Redesigning an antibody against an Acinetobacter DUF192 protein

The starting design is an antibody Fv that sits across strands and loops of its target, a DUF192 domain-containing protein from Acinetobacter. All structures and binding effects here are computed, not measured.

Target: MYLNQSGEKFEILVAKSFLARAGGLLFRKKLMSRQCLLITPCRSIHTIGMHYSIDIIFIDAFGYITDIYYDVKPFKVVSASANACSVVEFLGGTLKQLDLSKNNHLFIN

Starting design: VH: QVQLVQSGAEVKKPGASVKVSCKASGYTFDYHIMHWVRQAPGQGLEWIGKIQPLFGASHFNQKFEDRATLTVDRSTSTVYMELSSLRSEDTAVYYCAKENLGSFDYWGQGTTVTVSS VL: DIQMTQSPSSLSASVGDRVTITCRTSGNVNRALAWYQQKPGKAPKLLIYNAKRLQDAVPSRFSGSGSGTDYTLTISSLQPEDFATYYCQHNYKHQSTFGGGTKVEIK

In silico complex, binder last:
Amino acid sequence: MYLNQSGEKFEILVAKSFLARAGGLLFRKKLMSRQCLLITPCRSIHTIGMHYSIDIIFIDAFGYITDIYYDVKPFKVVSASANACSVVEFLGGTLKQLDLSKNNHLFIN
Amino acid sequence: QVQLVQSGAEVKKPGASVKVSCKASGYTFDYHIMHWVRQAPGQGLEWIGKIQPLFGASHFNQKFEDRATLTVDRSTSTVYMELSSLRSEDTAVYYCAKENLGSFDYWGQGTTVTVSS
Amino acid sequence: DIQMTQSPSSLSASVGDRVTITCRTSGNVNRALAWYQQKPGKAPKLLIYNAKRLQDAVPSRFSGSGSGTDYTLTISSLQPEDFATYYCQHNYKHQSTFGGGTKVEIK
């Protein structure tokens, strides 16, 4: 499964089980520049115990961006607006290379 | 290969309801929006609404919002479209269609619904 | 809601002709626009997505262009199998609307 955005293609790693969603990136290999983690359902994340920064997009049920957070440092908690259903996490610095803003559609295929 | 297989033709009287199924295969059902579109005889395409199977969330064309319902059974990869309070002008072919990259890349074969007295 | 005006509603053309069909929206759909071909008794077939991207296995004589509120489908050299009805469609901000259709008939 891939995310296709701004002419860029990202491999999607999926976290659906309770344990996978609770762990997020904590016990995974560091994301590569063309990977992202989809956590679903999810409306908040934390970076407690992490050693690198991430970029974060929250999306609604139909893939429209509700919130964007850049360069989230370790030891943070980030929550989305009321209509968010999922989160997509990227290696820090990734989203500045993409032309994305709130209310844009994030395409998964 | 992606397939969308719809239930068979229906004949209904005015005031009744109809429920059309669309069984999907060949892709990750949960992550792709399913749309419903109809076409009355000799007429153009009319969008009815959409559903996200993972969350069951729906949006509709305002014309149908009071009469249309979309549901999913994720265990069978099936979407259902129900249209209530049928009228003769609801006579049409009803299509399900899979969204990809914002457009509808695969369509069901169509289900003819005939509403007559 | 965003209205869709597709023109012409019908046209007659000969094999080899260049055919142009237009679609105008009442508001900016940010190239969230597609073109479909439909033959009688069949489901529509996607030709163009994101205003100008050619769907897999669609002949290169089909092309799309436009941005904002004005969009165009072009068939550079009409073939016998291209006599069909064509629809534009937006899929923008939780709503979708089809244009009225353009029937392309043999002259």

Binder residues are marked HC (heavy chain) or LC (light chain), and unmarked residues are the target's. Numbering is sequential along each chain rather than following an antibody scheme.

HC Ile33, HC Lys50, HC Gln52, HC Ala57 and HC His59 gather around the target's Phe62. LC His94 touches Phe62 and Tyr64 and hydrogen-bonds to Asp60. Elsewhere, HC Tyr31 meets Met1, HC Leu54 meets Thr40, HC Phe55 rests on Pro41, Ala61 and Cys85, and HC Leu101 reaches Phe107 and Asn109. Each candidate is built from, and compared with, the best design so far: the incumbent.

1. Problem: Does HC Thr28→Tyr enhance, reduce or preserve affinity? Solution: Predicted affinity is roughly preserved, so the incumbent stays. The ring turns a glancing contact with Met1 into packing, and HC Tyr31 picks up Leu38, without evident benefit.

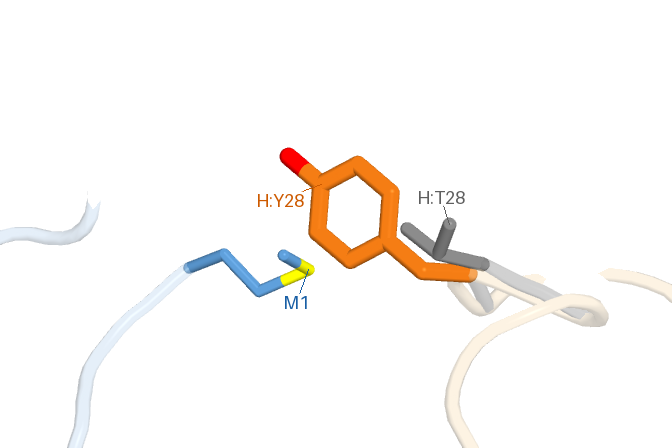
HC Thr28→Tyr beside Met1, with the old side chain gray, the new one orange and the target blue. These views use one predicted model apiece and draw its polar contacts as dashes; the text counts only contacts that most of the models share.

2. Problem: What happens to binding with HC Lys50→Phe/LC His94→Asn? Solution: Predicted binding falls sharply. Both original residues touch Phe62, and the histidine also engages Asp60 and Tyr64. The candidate cannot be placed reliably on the target, and neither substitution can be blamed alone.

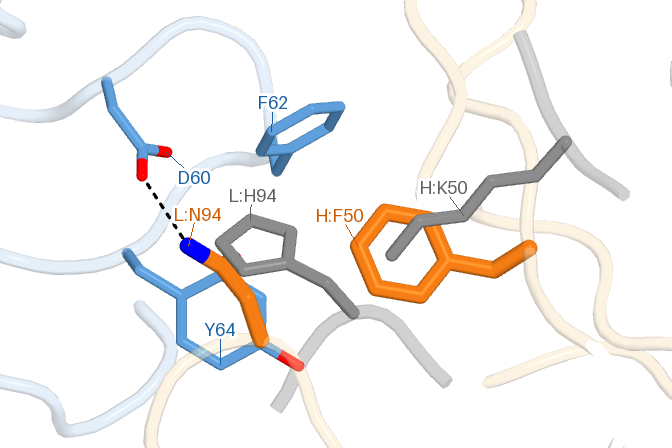
HC Lys50→Phe/LC His94→Asn with Asp60, Phe62 and Tyr64.

3. Problem: Is it true that HC Tyr31→Phe/HC Gly102→Leu weakens binding? Solution: No, predicted binding strengthens, and this becomes the incumbent. HC Phe31 keeps Met1 and adds Lys16. Where glycine only grazes Phe107, leucine lies against both His105 and Phe107. Burying more nonpolar surface plausibly helps, though either substitution could be responsible.

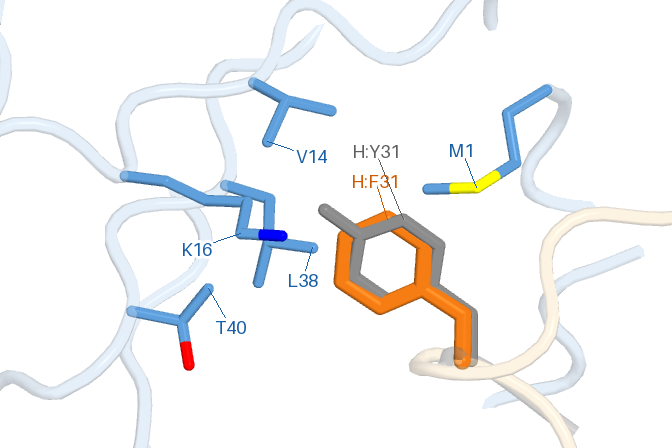
HC Tyr31→Phe with Met1, Val14, Lys16, Leu38 and Thr40.

4. Problem: Does HC Ile33→Asp/HC Lys50→Tyr/HC Asn100→Leu deserve priority? Solution: No, predicted binding is far weaker, with no dependable pose. Two residues lining Phe62 change, along with one that skims Ile108 and Asn109. A carboxylate beside that greasy ring may be costly, but its effect is not isolated.

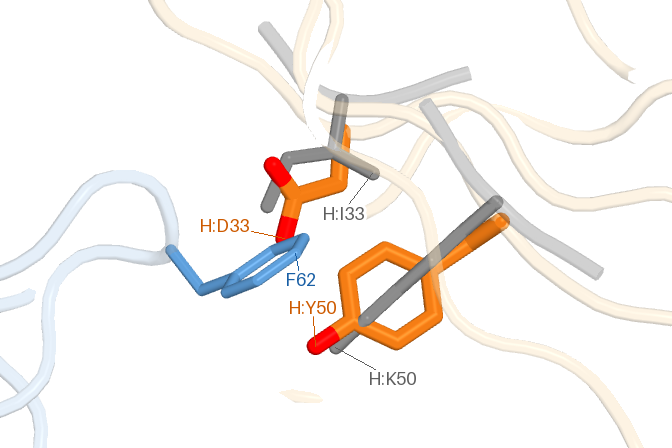
HC Ile33→Asp/HC Lys50→Tyr around Phe62.

5. Problem: Which way does HC Asp30→Thr/HC Gln52→Phe/HC Asn100→Arg shift affinity? Solution: Upward in the prediction, and all three carry forward. In the outgoing incumbent, the glutamine touches only Phe62; phenylalanine spans Phe62, Gly63, His105 and Phe107. Arginine hydrogen-bonds to Asn109, which the shorter asparagine hardly reaches, while threonine gives up aspartate's salt bridge to Lys16.

The binder also shifts: HC Phe31 gains Ile12 and Phe107, HC Leu54 leaves Thr40, and HC Phe55 leaves Pro41 and Cys85. A ring nestled among target rings is an attractive explanation, but the credit belongs to the set.

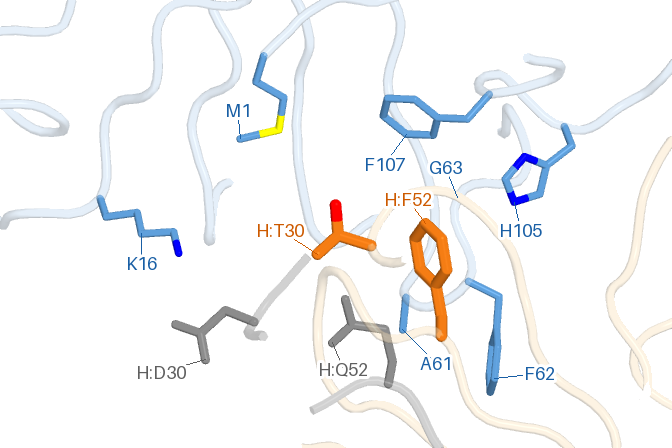
HC Asp30→Thr/HC Gln52→Phe with Met1, Lys16, Phe62, His105 and Phe107.

6. Problem: Suppose HC Lys50→Trp is present: is the binder poorer? Solution: Yes, it is predicted to be much poorer. Lysine lies against Phe62, whereas tryptophan yields no trustworthy pose. The rigid indole may not fit where a slender, flexible chain does.

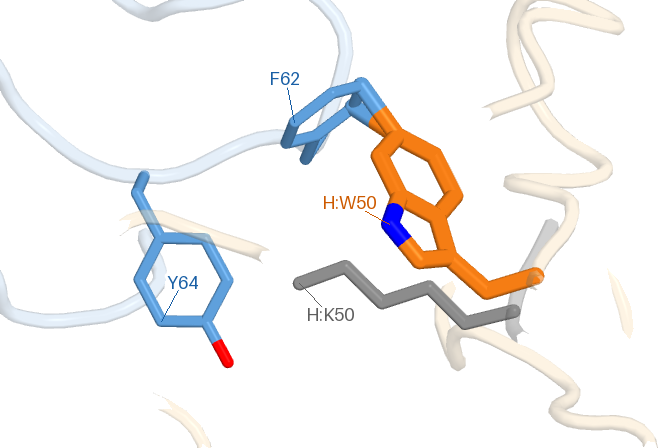
HC Lys50→Trp near Phe62 and Tyr64.

7. Problem: How should HC Phe55→Leu/HC Leu102→Phe be categorised? Solution: As affinity-neutral in the prediction, so neither is kept. HC Leu55 holds Thr40 and Ala61 but loses Ile59 and Ser86. HC position 102, now against Tyr64, keeps that contact with either side chain. Both sites may tolerate hydrophobic swaps, or the effects may cancel.

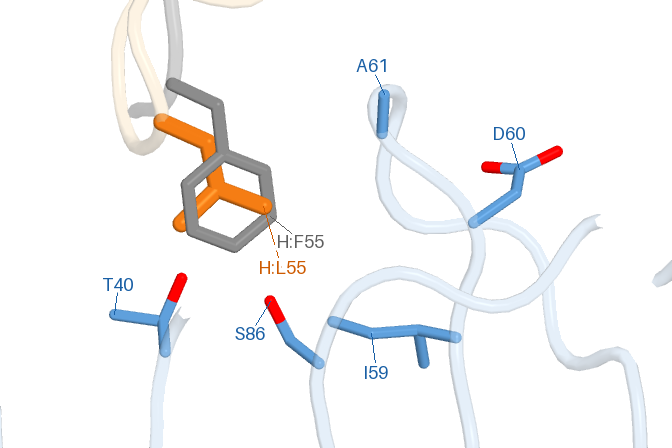
HC Phe55→Leu with Thr40, Ile59, Ala61 and Ser86.

8. Problem: What does HC Ile33→Tyr/HC Glu99→Leu do to binding? Solution: Modelled binding drops steeply, and no convincing pose emerges. In the incumbent, isoleucine touches Phe62 and Tyr64, and glutamate hydrogen-bonds to Tyr64. Leucine's side chain cannot make that bond, and tyrosine may crowd the target's rings.

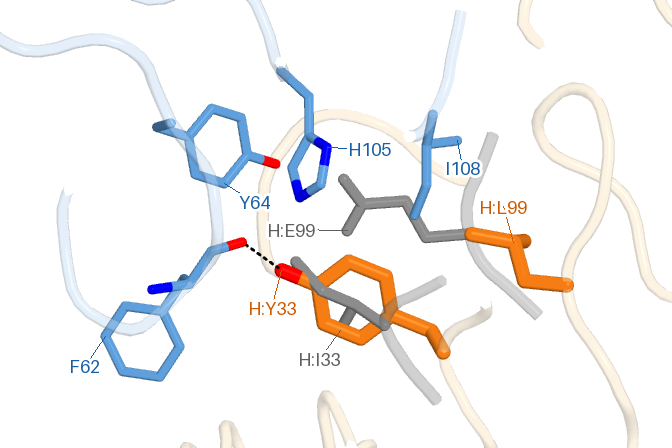
HC Ile33→Tyr/HC Glu99→Leu with Phe62, Tyr64, His105 and Ile108.

9. Problem: A colleague thinks HC Ser58→Arg weakens binding; does it? Solution: No, predicted binding is comparable, and the incumbent stands. Both side chains merely brush Phe62, which probably explains the indifference.

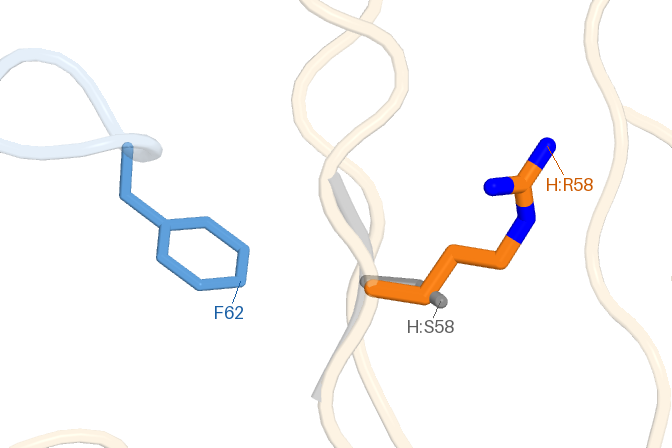
HC Ser58→Arg beside Phe62.

10. Problem: Should HC Leu54→Phe be prioritized? Solution: Yes, predicted binding rises, giving a new incumbent. Leucine touches Phe107 alone, while phenylalanine reaches Met1 and Leu38 too. The broader side chain seems to suit this hydrophobic patch, even though other binder residues lose contacts with Ile12, Ile108 and Asn109.

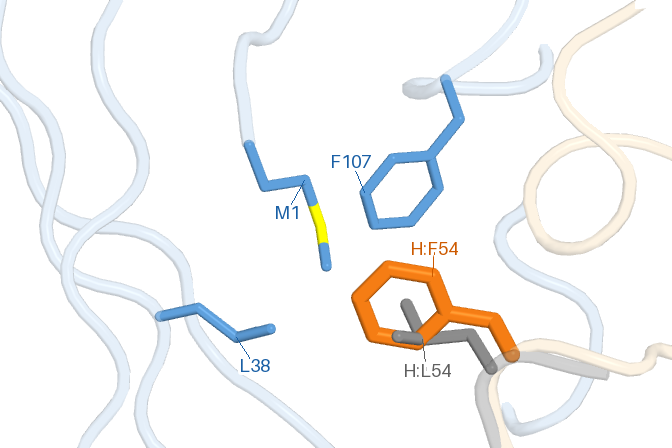
HC Leu54→Phe with Met1, Leu38 and Phe107.

11. Problem: In which direction does HC Leu101→Lys move affinity? Solution: Neither; expected affinity is about the same, and leucine stays. By now it only skims Asn109, and lysine finds no lasting partner, so little seems at stake here.

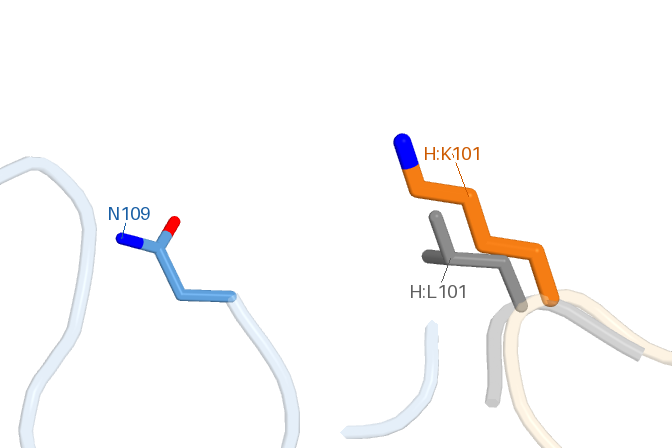
HC Leu101→Lys near Asn109.

12. Problem: Would HC His32→Val/HC Phe54→Asn/HC Phe55→Leu make a poorer binder? Solution: Yes, a far poorer one by prediction. Valine trades Ile108 for Asn109, and leucine loses Ile59. Asparagine gives up Met1 and Phe107 and scarcely reaches Leu38. Uncovering that hydrophobic patch is the likeliest cause, given candidate 10 and the tolerance of HC Leu55 in candidate 7.

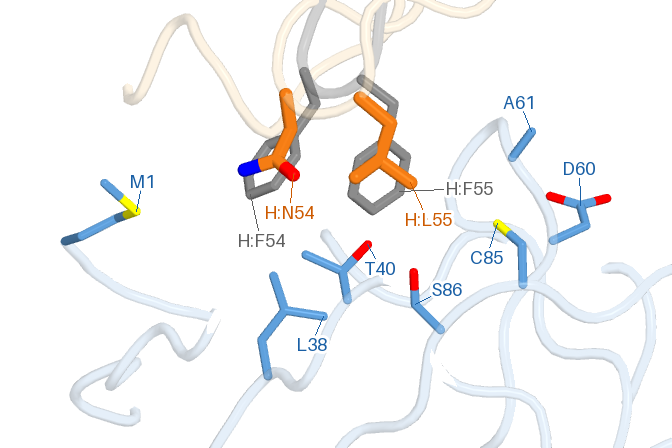
HC Phe54→Asn/HC Phe55→Leu with Met1, Leu38, Thr40 and Ala61.

13. Problem: Is HC Phe31→Trp affinity-enhancing, affinity-reducing or neutral? Solution: It is predicted to be strongly affinity-reducing. Tryptophan keeps Met1 and Phe107, adds Ile12 and Leu38, and hydrogen-bonds to the backbone of Tyr2. HC Phe54 loses Phe107, hinting at competition for space, but the contacts do not explain so large a drop.

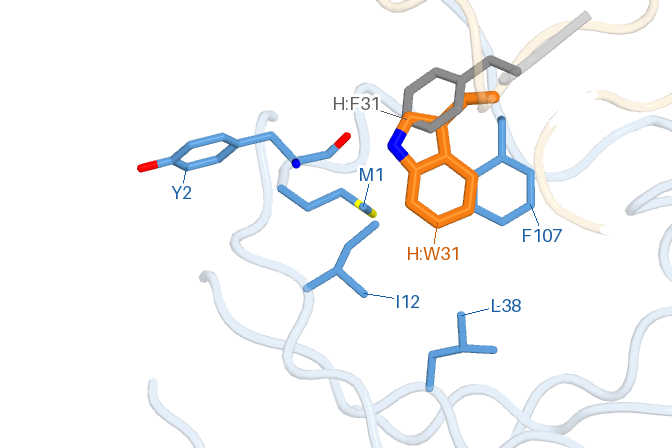
HC Phe31→Trp with Met1, Tyr2, Ile12, Leu38 and Phe107.

14. Problem: How does binding respond to HC Phe52→Val/HC Ala57→Tyr? Solution: Computed binding decreases greatly. Valine touches Ala61 and Phe62 but loses Gly63, His105 and Phe107, while tyrosine simply keeps alanine's partners, Ala61 and Phe62. The binder shifts, parting HC Phe31 from Phe107 and HC Ile33 from Tyr64. The lost ring, the added bulk or both could be responsible.

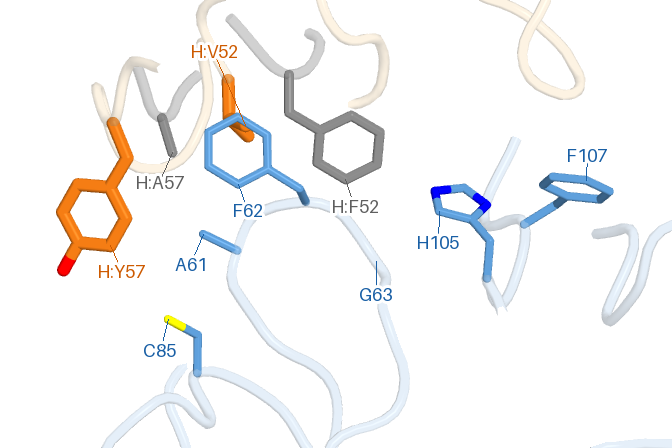
HC Phe52→Val/HC Ala57→Tyr with Ala61, Phe62, Gly63, His105 and Phe107.

15. Problem: Does HC Lys50→Trp weaken the current incumbent? Solution: Yes, predicted binding is again far worse. Lysine's contact with Phe62 gives way to an uncertain pose, so acquiring HC Phe54 has not made this substitution tolerable.

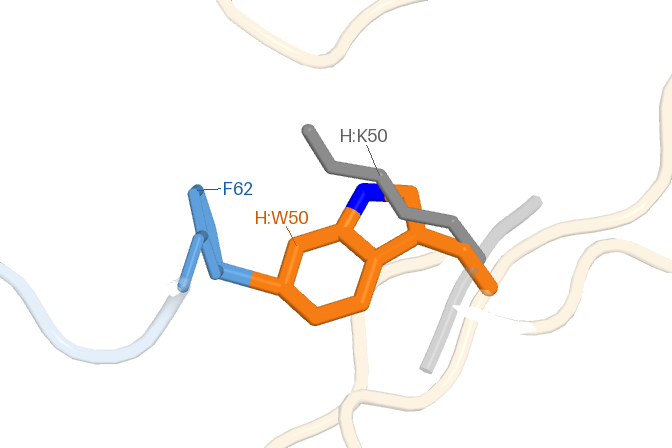
HC Lys50→Trp beside Phe62.

16. Problem: Is HC Lys50→Arg/HC Phe55→Tyr/HC Glu99→Asn worth prioritizing? Solution: No, predicted binding falls heavily, leaving no reliable pose. The replaced residues contact Phe62, the Thr40, Ile59 and Ala61 patch, and Tyr64, respectively. Keeping a positive charge at HC position 50 does not save this combination, though any of the three could be at fault.

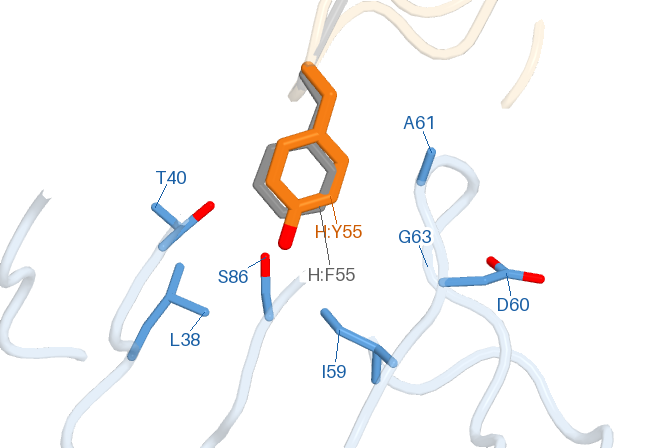
HC Phe55→Tyr, laid onto the earlier design's pose, with Thr40, Ile59 and Ala61.

17. Problem: Which way does affinity go with HC Phe54→Ile/LC His94→Val? Solution: Predicted affinity goes down. Isoleucine keeps Met1 and Phe107 but misses Leu38. Valine loses histidine's hydrogen bond to Asp60 and its packing against Phe62 and Tyr64. Either loss could matter.

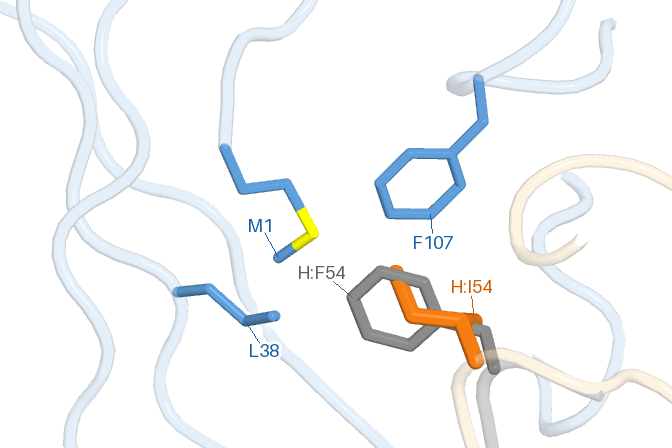
HC Phe54→Ile with Met1, Leu38 and Phe107.

18. Problem: With HC Phe52→Tyr, would the binder be poorer? Solution: Yes, much poorer in the prediction. The ring still meets Phe62, Gly63 and His105 but no longer Phe107. The only addition is a hydroxyl, which may lack room or a hydrogen-bonding partner.

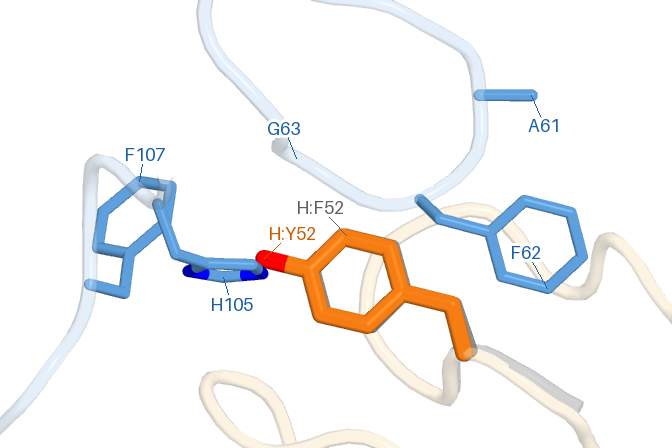
HC Phe52→Tyr with Phe62, Gly63, His105 and Phe107.

The best design overall is candidate 10, predicted to bind far better than the start. It carries HC Asp30→Thr/HC Tyr31→Phe/HC Gln52→Phe/HC Leu54→Phe/HC Asn100→Arg/HC Gly102→Leu, and its interface is modelled with confidence.

Final design: VH: QVQLVQSGAEVKKPGASVKVSCKASGYTFTFHIMHWVRQAPGQGLEWIGKIFPFFGASHFNQKFEDRATLTVDRSTSTVYMELSSLRSEDTAVYYCAKERLLSFDYWGQGTTVTVSS VL: DIQMTQSPSSLSASVGDRVTITCRTSGNVNRALAWYQQKPGKAPKLLIYNAKRLQDAVPSRFSGSGSGTDYTLTISSLQPEDFATYYCQHNYKHQSTFGGGTKVEIK

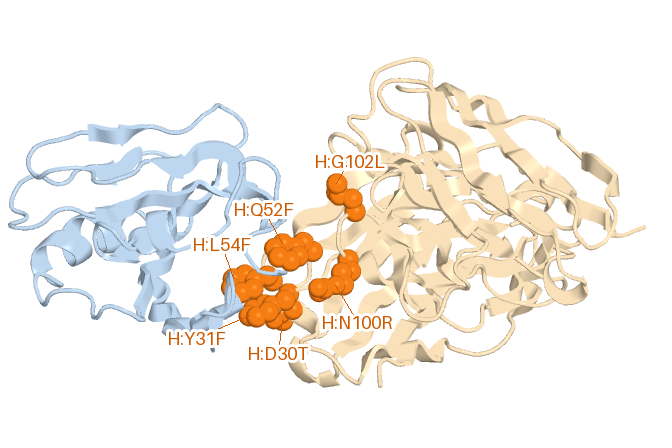
The final complex, with the target pale blue, the binder pale orange and side chains that differ from the start as orange spheres.

What does this target want? The predictions favor close hydrophobic packing around Phe62 and across Met1, Leu38 and Phe107. Phenylalanine does best among the residues tried at HC position 52, where it links Phe62 to Phe107, and at HC position 54, where it covers the second patch. HC Phe31 joins it there and is strongly preferred over tryptophan.

The predictions also favor retaining HC Ile33 and HC Lys50 beside Phe62, with hydrogen bonds from LC His94 to Asp60 and HC Glu99 to Tyr64, although only the lysine is tested alone. HC Arg100 bonds to Asn109 and HC Leu102 rests on Tyr64, but their individual worth is unresolved. The substitutions tried at HC positions 28, 58 and 101 make little difference.

The changes to avoid, on these predictions, are aromatic bulk at HC position 50, a hydroxyl on HC Phe52, tryptophan at HC position 31 and, less certainly, smaller side chains at HC positions 52 and 54. Extra contacts alone do not guarantee better predicted binding.